# A minibinder against 3-oxo-tetronate 4-phosphate decarboxylase

The target was 3-oxo-tetronate 4-phosphate decarboxylase from Cognatishimia.

Target sequence: MSELSQTCEDIARIAKSMFDRGLTPGSTGNLSVKLSDGSFLITPSGSSMGSLEPSRISHLSPTLELLDGDPPTKEIPLHMAFYETRPSAKAVVHLHSTYATLLSMLPGIDPDNVLPPMTPYAIMLLGKVKLLPFFLPGDNGMGQSVRELNGEHAAVILANHGPVVSGRSLRKAAYAYEELEETAKLAVLARGLNPRLLTQCQVELIKRKYPVDK

Starting binder: SRREDAEFAAERFLNRLERGLRGRDPRFSEEEFERRHERLRRFFRNDGFEDLADELRRAFRRILRRFRR

A model of the two together, with the target as the first chain:
């Protein structure tokens, strides 16, 4: 099976798994993969992550011209900001998952490191996650905000909206997304409980042993 | 391989064109598919698959002839 064909199937399968587990509702969310020939596959505008048809997934040239499939999500600039600034990024996952979005609404959140150091796994898979401000739907500022991070963040949370996670493969981006959401869930559930967090020393040891590629 | 990807892309494109011409795609626009056809041929040529670009052009014209008269 060709890379193009297999990736269309993988996008549909992974998106459905995430949708069925409640990680995004309705027709929200979008996934993309950068193929080895420099072209992209990206989910269509208005499509549900739970019912993607592999044959309709948008295929874009390296210059973002639609080659085949249905018209792509309007959030292409958000995805491209990761690809343009992170050489290792081969996939981008954006969903409206509940706990990450809720965490972005809470007072006392450090926008430069929105996930508290609760488990090593978020640090290993994501590193630091930045909280970006609220943008109106359709605002080109989302992509610009990500580009201005200069590739230093594999993932961000868009305030009142949802996270965006890049990875070196679709599967790795999805796993990192799931870890981001699980850590956000822990953070929300632990508010007011005074959880024992990893120390800065422990965090730095983890980063040294398990660096996140740029 | 890149060749296999290009062949799949051509096949997928032609299948969608034919479905559209048969009225099986409510979003179908022949003008849009003509533009996509040119983009896809250019994409194949840039990857060194001129023979496939030529085959795609011939198949595209053949399909359109079948549906135009």
């Amino acid at each position: 099976m060709s890379e193009l064909s297999q990736t269309c199937e993988d996008i549909a399968r992974i998106a459905k798994s995430m949708f069925d587990r409640g990680l995004t509702p309705g027709s929200t969310g979008n996934l993309s993969v950068k193929l080895s020939d420099g072209s992209f596959l990206i989910t269509p505008s208005g499509s549900s992550m739970g019912s993607l048809e592999p044959s309709r997934i948008s295929h874009l040239s390296p210059t973002l011209e639609l080659l085949d499939g249905d018209p792509p999500t309007k959030e292409i600039p958000l995805h491209m900001a990761f690809y343009e600034t992170r050489p290792s990024a081969k996939a981008v996952v954006h969903l409206h998952s509940t706990y990450a979005t809720l965490l972005s609404m809470l007072p006392g959140i450090d926008p430069d490191n929105v996930l508290p150091p609760m488990t090593p796994y978020a640090i290993m898979l994501l590193g630091k996650v930045k909280l970006l401000p609220f943008f109106l739907p359709g605002d080109n500022g989302m992509g610009q905000s990500v580009r201005e991070l200069n590739g230093e963040h594999a993932a961000v949370i868009l305030a009142n909206h949802g996270p965006v996670v890049s990875g070196r493969s679709l599967r790795k981006a999805a796993y990192a997304y799931e870890e981001l959401e699980e850590t956000a869930k822990l953070a929300v559930l632990a508010r007011g409980l005074n959880p024992r967090l990893l120390t800065q020393c422990q965090v730095e040891l983890i980063k040294r042993k398990y660096p996140v590629d740029k | 391989s890149r060749r296999e990807d290009a062949e799949f892309a051509a096949e997928r494109f032609l299948n969608r064109l034919e479905r559209g011409l048969r009225g099986r795609d409510p979003r179908f626009s022949e003008e849009e598919f003509e533009r996509r056809h040119e983009r896809l041929r250019r994409f194949f040529r840039n990857d060194g698959f001129e023979d496939l670009a030529d085959e795609l052009r011939r198949a595209f014209r053949r399909i359109l002839r079948r549906f135009r008269r």

Nothing was measured at the bench; all structures and effects on binding are a model's predictions.

## The target's N-terminus

The first design combined D5->E and F13->I in the binder's first helix, and computed binding fell sharply. D5 had hydrogen-bonded to the target's S2 and the backbone of E3 and L4, while F13 had rested against target D68. The variant could not be placed reliably, and neither mutation could be blamed alone. The starting design remained the baseline.

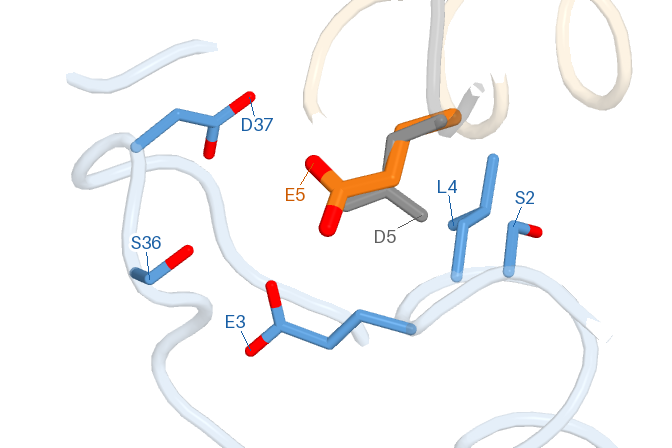
D5->E near target S2, E3 and L4, with the old side chain gray, the new one orange and target residues blue. Each close-up shows one of several predicted models, with close polar atoms joined by dashes; the text goes by what most predictions agree on, which may be fewer bonds.

With D5->N alone, the design was expected to be a much stronger binder. The aspartate had held a negative charge beside the target's acidic E3. Asparagine, neutral and similar in size, gave up the S2 bond but kept the backbone bonds and added one to E3. Replacing repulsion with a hydrogen bond probably explained the gain, and this design became the baseline.

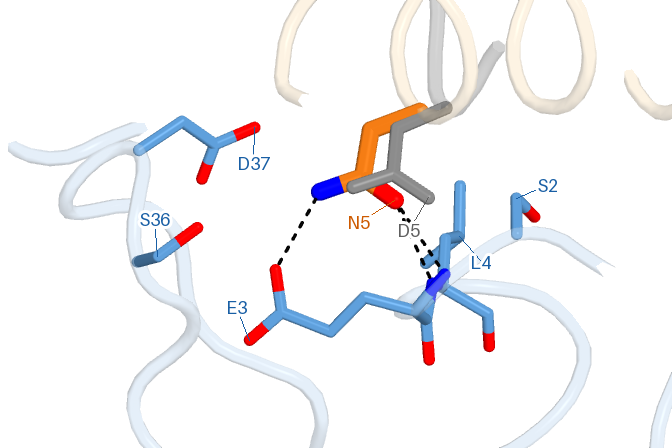
D5->N beside target S2, E3 and L4.

## The rim of the interface

R27->Q, in the binder's loop, was computed to be favorable and was carried forward. The arginine had only grazed target D70, and the glutamine made no lasting contact with the target, so the contacts did not explain the improvement.

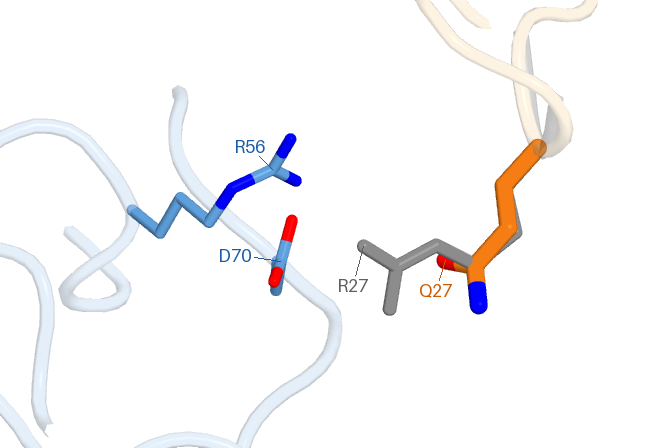
R27->Q with target R56 and D70.

Computed binding went up with D47->L in the second helix. The aspartate had sat near another carboxylate, the target's D37, whereas leucine lay against that residue without a charge. As at position 5, relief of repulsion was the likely benefit. L47 joined the baseline.

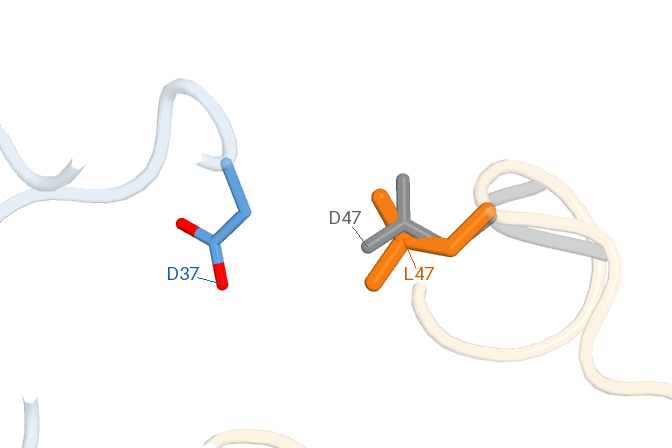
D47->L next to target D37.

## Around target D68 and G69

R16->V, in the first helix, made the design less likely to bind, by the model. The arginine had formed a salt bridge with target D70 and a hydrogen bond to the G69 backbone, despite lying near the target's positive R56. The short, nonpolar valine merely brushed D68. The lost bonds apparently outweighed any relief from repulsion, and R16 stayed.

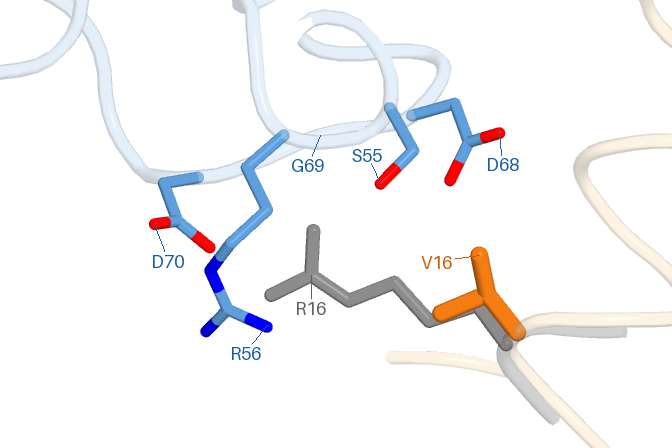
R16->V among target R56, D68, G69 and D70.

R36->Q, in the second helix, was computed to be unfavorable and was dropped. Glutamine preserved the arginine's contact with target L66 and L67 but lost its hydrogen bond to the G69 backbone. Binder R16 also let go of G69, though it gained a salt bridge with D68. Leaving that stretch of target backbone without partners may have been the cost.

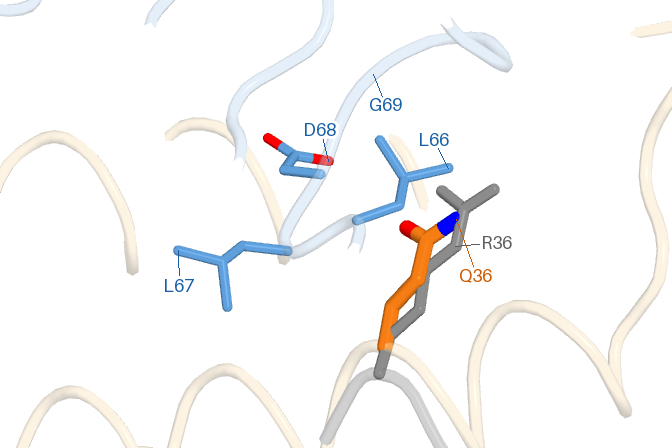
R36->Q alongside target L66, L67 and G69.

Computed binding was essentially unchanged by R12->H in the first helix. The arginine had bonded to the backbone of target P54 and I57 and formed a salt bridge with D68. Histidine hydrogen-bonded to the S55 backbone and to D68, while binder R16 took up the salt bridge. One polar network seemed to substitute for another, and the baseline kept R12.

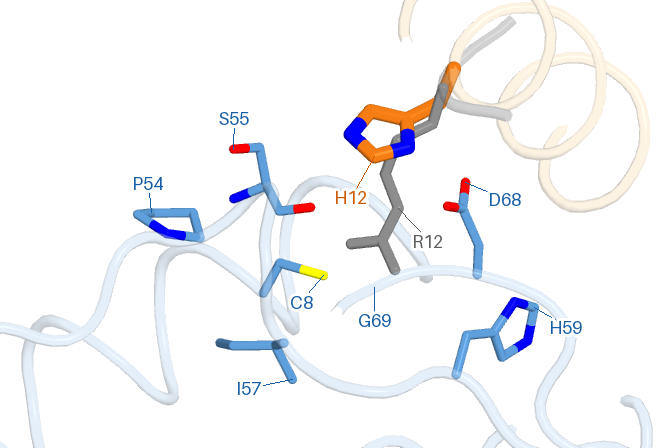
R12->H with target P54, S55, I57 and D68.

## The start of the binder's first helix

E4->D was computed to be neutral and was not retained. Both acidic side chains made only glancing contact with target S2, so shortening this one had little to disturb.

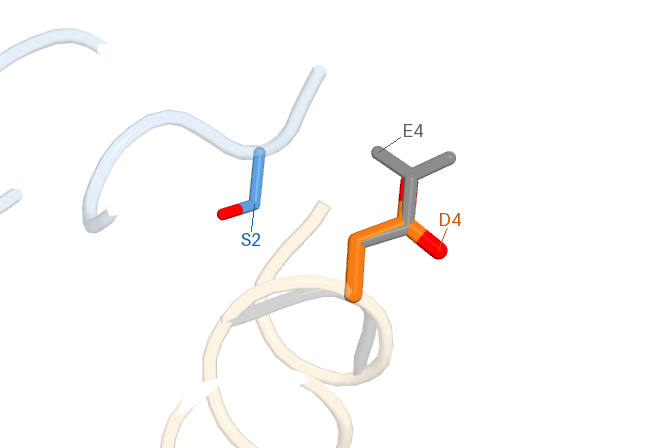
E4->D near target S2.

A9->Y left the design about as likely to bind, by the model. Alanine had scarcely reached target L4, H59 and D68. Tyrosine settled against L4, D37 and H59 and hydrogen-bonded to D37, but binder N5 lost its backbone bonds and its contact with L4. The ring's gains appeared to be offset next door, and A9 remained.

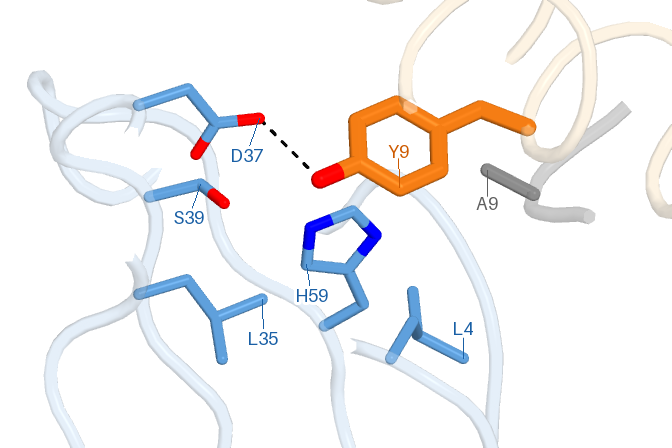
A9->Y among target L4, D37 and H59.

## The binder's loop and the two flanking helices

Pairing F28->Y in the loop with R36->M gave a design expected to be a stronger binder, and both entered the baseline. F28 had made no persistent target contact, but Y28 lay against target L66 and P71 and hydrogen-bonded to the G69 backbone. M36 kept contact with L66 and gave up the arginine's G69 bond. Binder D25 also gained a salt bridge with target R56, and binder Q27 met P71.

Tyrosine's hydroxyl plausibly took over the bond that had simply been lost with R36->Q. Neither mutation was tried alone, however, so the credit belonged to the pair.

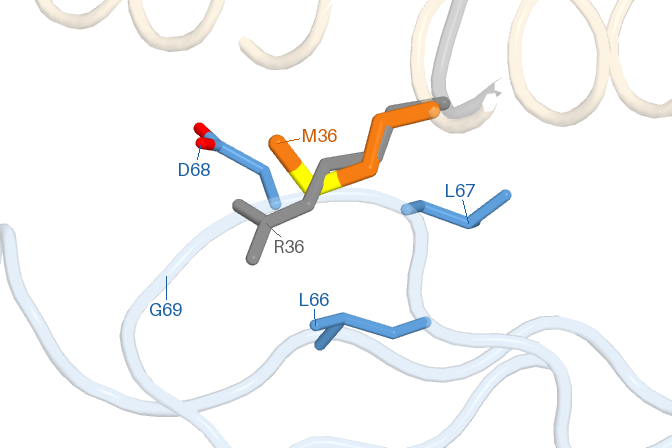
R36->M beside target L66, L67 and G69.

Computed binding dropped steeply with R12->M and Q27->E, and the pair was discarded. The binder shifted to a different pose, in which M12 only skimmed target E65 and E27 lacked glutamine's contact with P71. Methionine could not replace the polar bonds of R12, and glutamate added negative charge to a loop facing target D70. Either could have contributed.

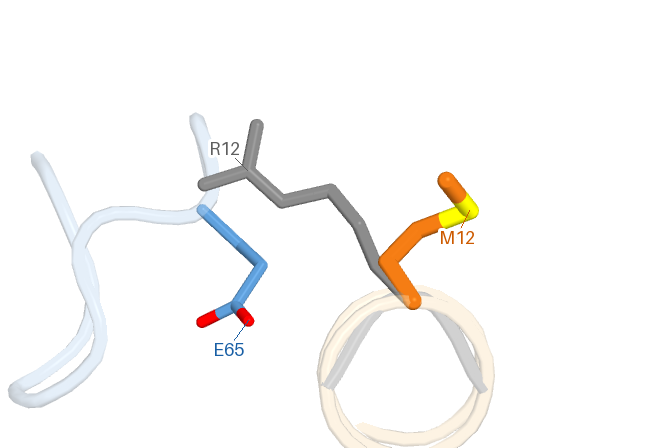
R12->M with target E65, the old binder laid onto the new pose.

The design carrying N5->Y and R39->Q was far less likely to bind, by the model, and was set aside. N5 had bonded to the backbone of target E3 and L4. R39, in the second helix, had leaned on target E65 and bonded to the L66 backbone. With no dependable pose, it was unclear whether the bulky ring, the shorter neutral glutamine or both were responsible.

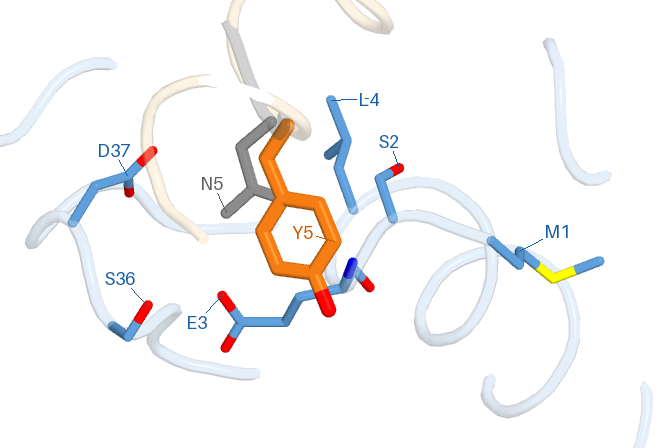
N5->Y near target S2, E3 and L4, with the variant laid onto the earlier design's pose.

Together, E4->S and Y28->W were computed to be highly unfavorable, leaving the baseline in place. The model found no convincing arrangement for the complex. E4 had been peripheral, while Y28 had engaged target L66, G69 and P71. Tryptophan is larger and lacks the hydroxyl, which made it the likelier cause, although it was not tested separately.

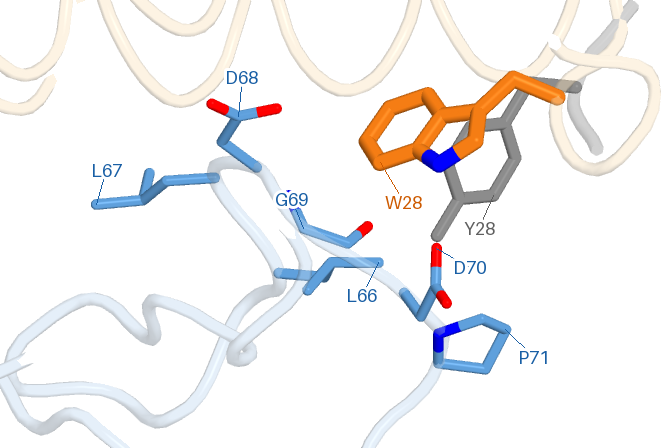
Y28->W by target L66, G69 and P71, with the variant laid onto the earlier design's pose.

## The target's surface from D37 to P71

F13->R, in the first helix, was expected to give a much weaker binder and was not kept. Phenylalanine had lain against target D68 and hydrogen-bonded to it through its own backbone. Arginine exchanged those contacts for a salt bridge with D68, and binder Y28 lost touch with target P71. The ring's fit apparently mattered more than an added charge pair, particularly as binder R12 already paired with D68.

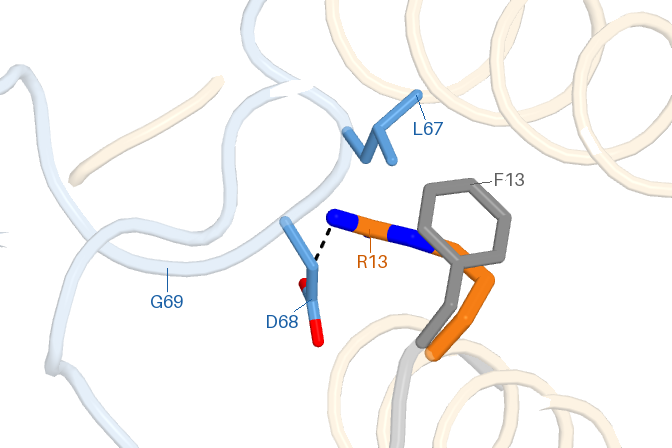
F13->R with target L67, D68 and G69.

With R2->Y in the first helix and F43->Q in the second, computed binding went down substantially, and neither was adopted. Y2 kept the arginine's contact with target D37 and added contact and a backbone hydrogen bond at S36. F43 had spanned target D37, S39, P62 and L67, whereas Q43 reached only L67. Losing the ring's coverage of this partly hydrophobic patch was a plausible cause, but the removal of positive charge near D37 could also have mattered.

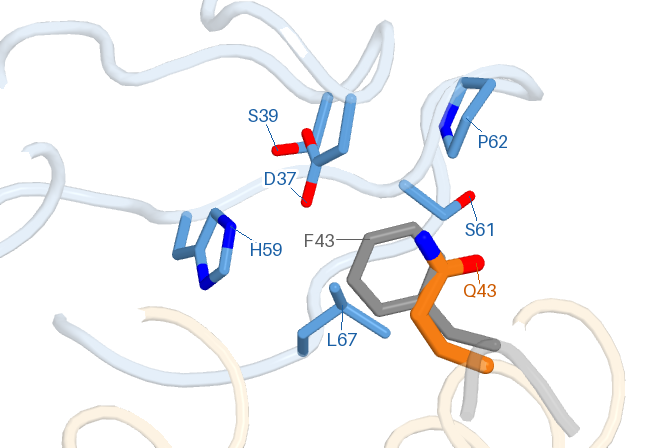
F43->Q facing target D37, S39, P62 and L67.

R12->K was computed to make little difference, so arginine stayed. Lysine kept the salt bridge with target D68 and bonded to the backbone of S55 in place of P54 and I57, although binder F13 lost its bond to D68. Like histidine, it suggested that this position accepted different hydrogen-bond donors able to link D68 with nearby target backbone.

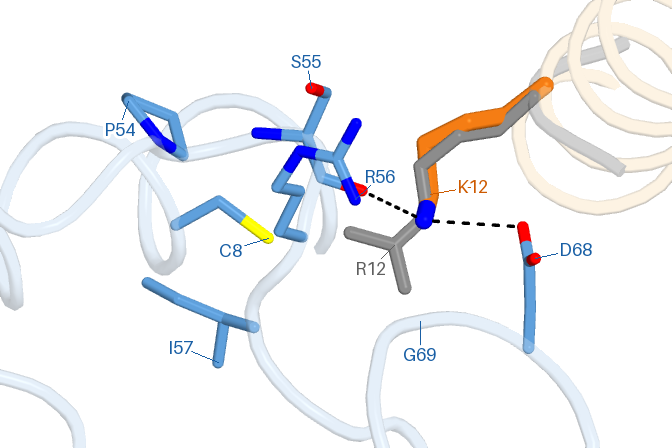
R12->K among target P54, S55, I57 and D68.

The combination of R16->E and L40->I was expected to be a far weaker binder and was rejected. No trustworthy pose emerged. R16 had engaged target G69 and D70, and L40, in the second helix, had rested on L67. Glutamate might have been repelled by D68 and D70, consistent with the earlier cost of removing R16, but the branched isoleucine could also have fitted poorly.

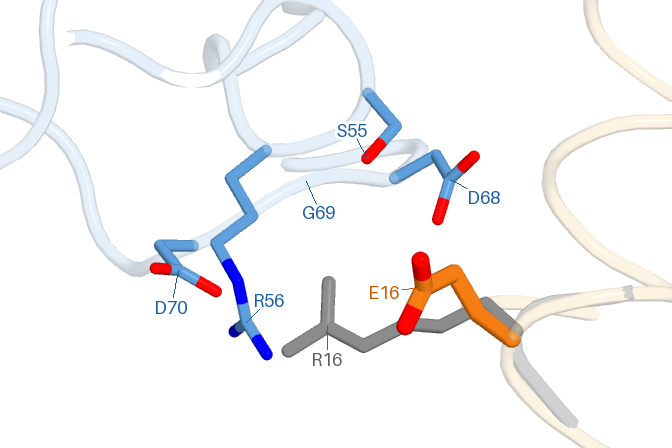
R16->E near target R56, D68, G69 and D70, with the variant laid onto the earlier design's pose.

## What the target wants from a binder

The best design carried D5->N, R27->Q, F28->Y, R36->M and D47->L. It had a confidently modelled interface and was expected to be a much stronger binder than the starting design.

Final binder: SRRENAEFAAERFLNRLERGLRGRDPQYSEEEFERMHERLRRFFRNLGFEDLADELRRAFRRILRRFRR

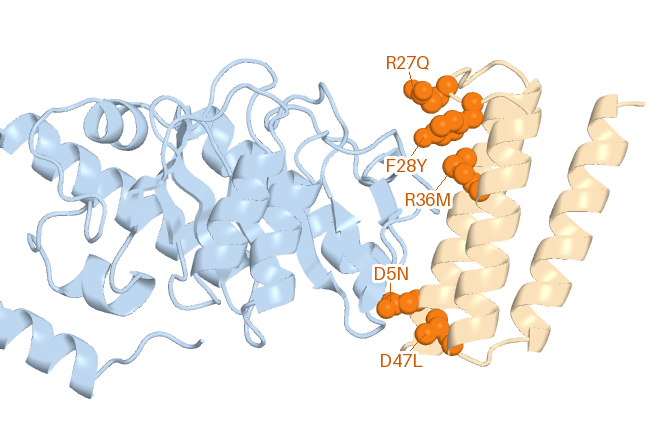
The whole final complex, with the target pale blue, the binder pale orange and the side chains that differ from the start as orange spheres.

The predictions favored neutral binder residues beside the target's E3 and D37: a small amide at position 5 to bond with the backbone, and leucine at 47, whose contribution seemed to be mainly the removal of a charge. Glutamine was preferred to arginine at 27, for no clear reason.

The target's segment from E65 to P71 carried much of the interface. There the predictions favored a hydrogen-bond donor at binder position 12 (arginine, lysine or histidine), phenylalanine at 13 and arginine at 16. Y28 with M36 covered target L66 while preserving a bond to the G69 backbone. Binder R39, L40 and F43 also met this part of the target, though they were changed only in pairs, and R42 formed an untested salt bridge with E65.

The predictions argued against placing acids beside the target's carboxylates, leaving the G69 backbone without partners, and trading the ring at 13 for a charge. Extra contacts, as with Y9, brought no computed benefit when existing ones were lost in exchange.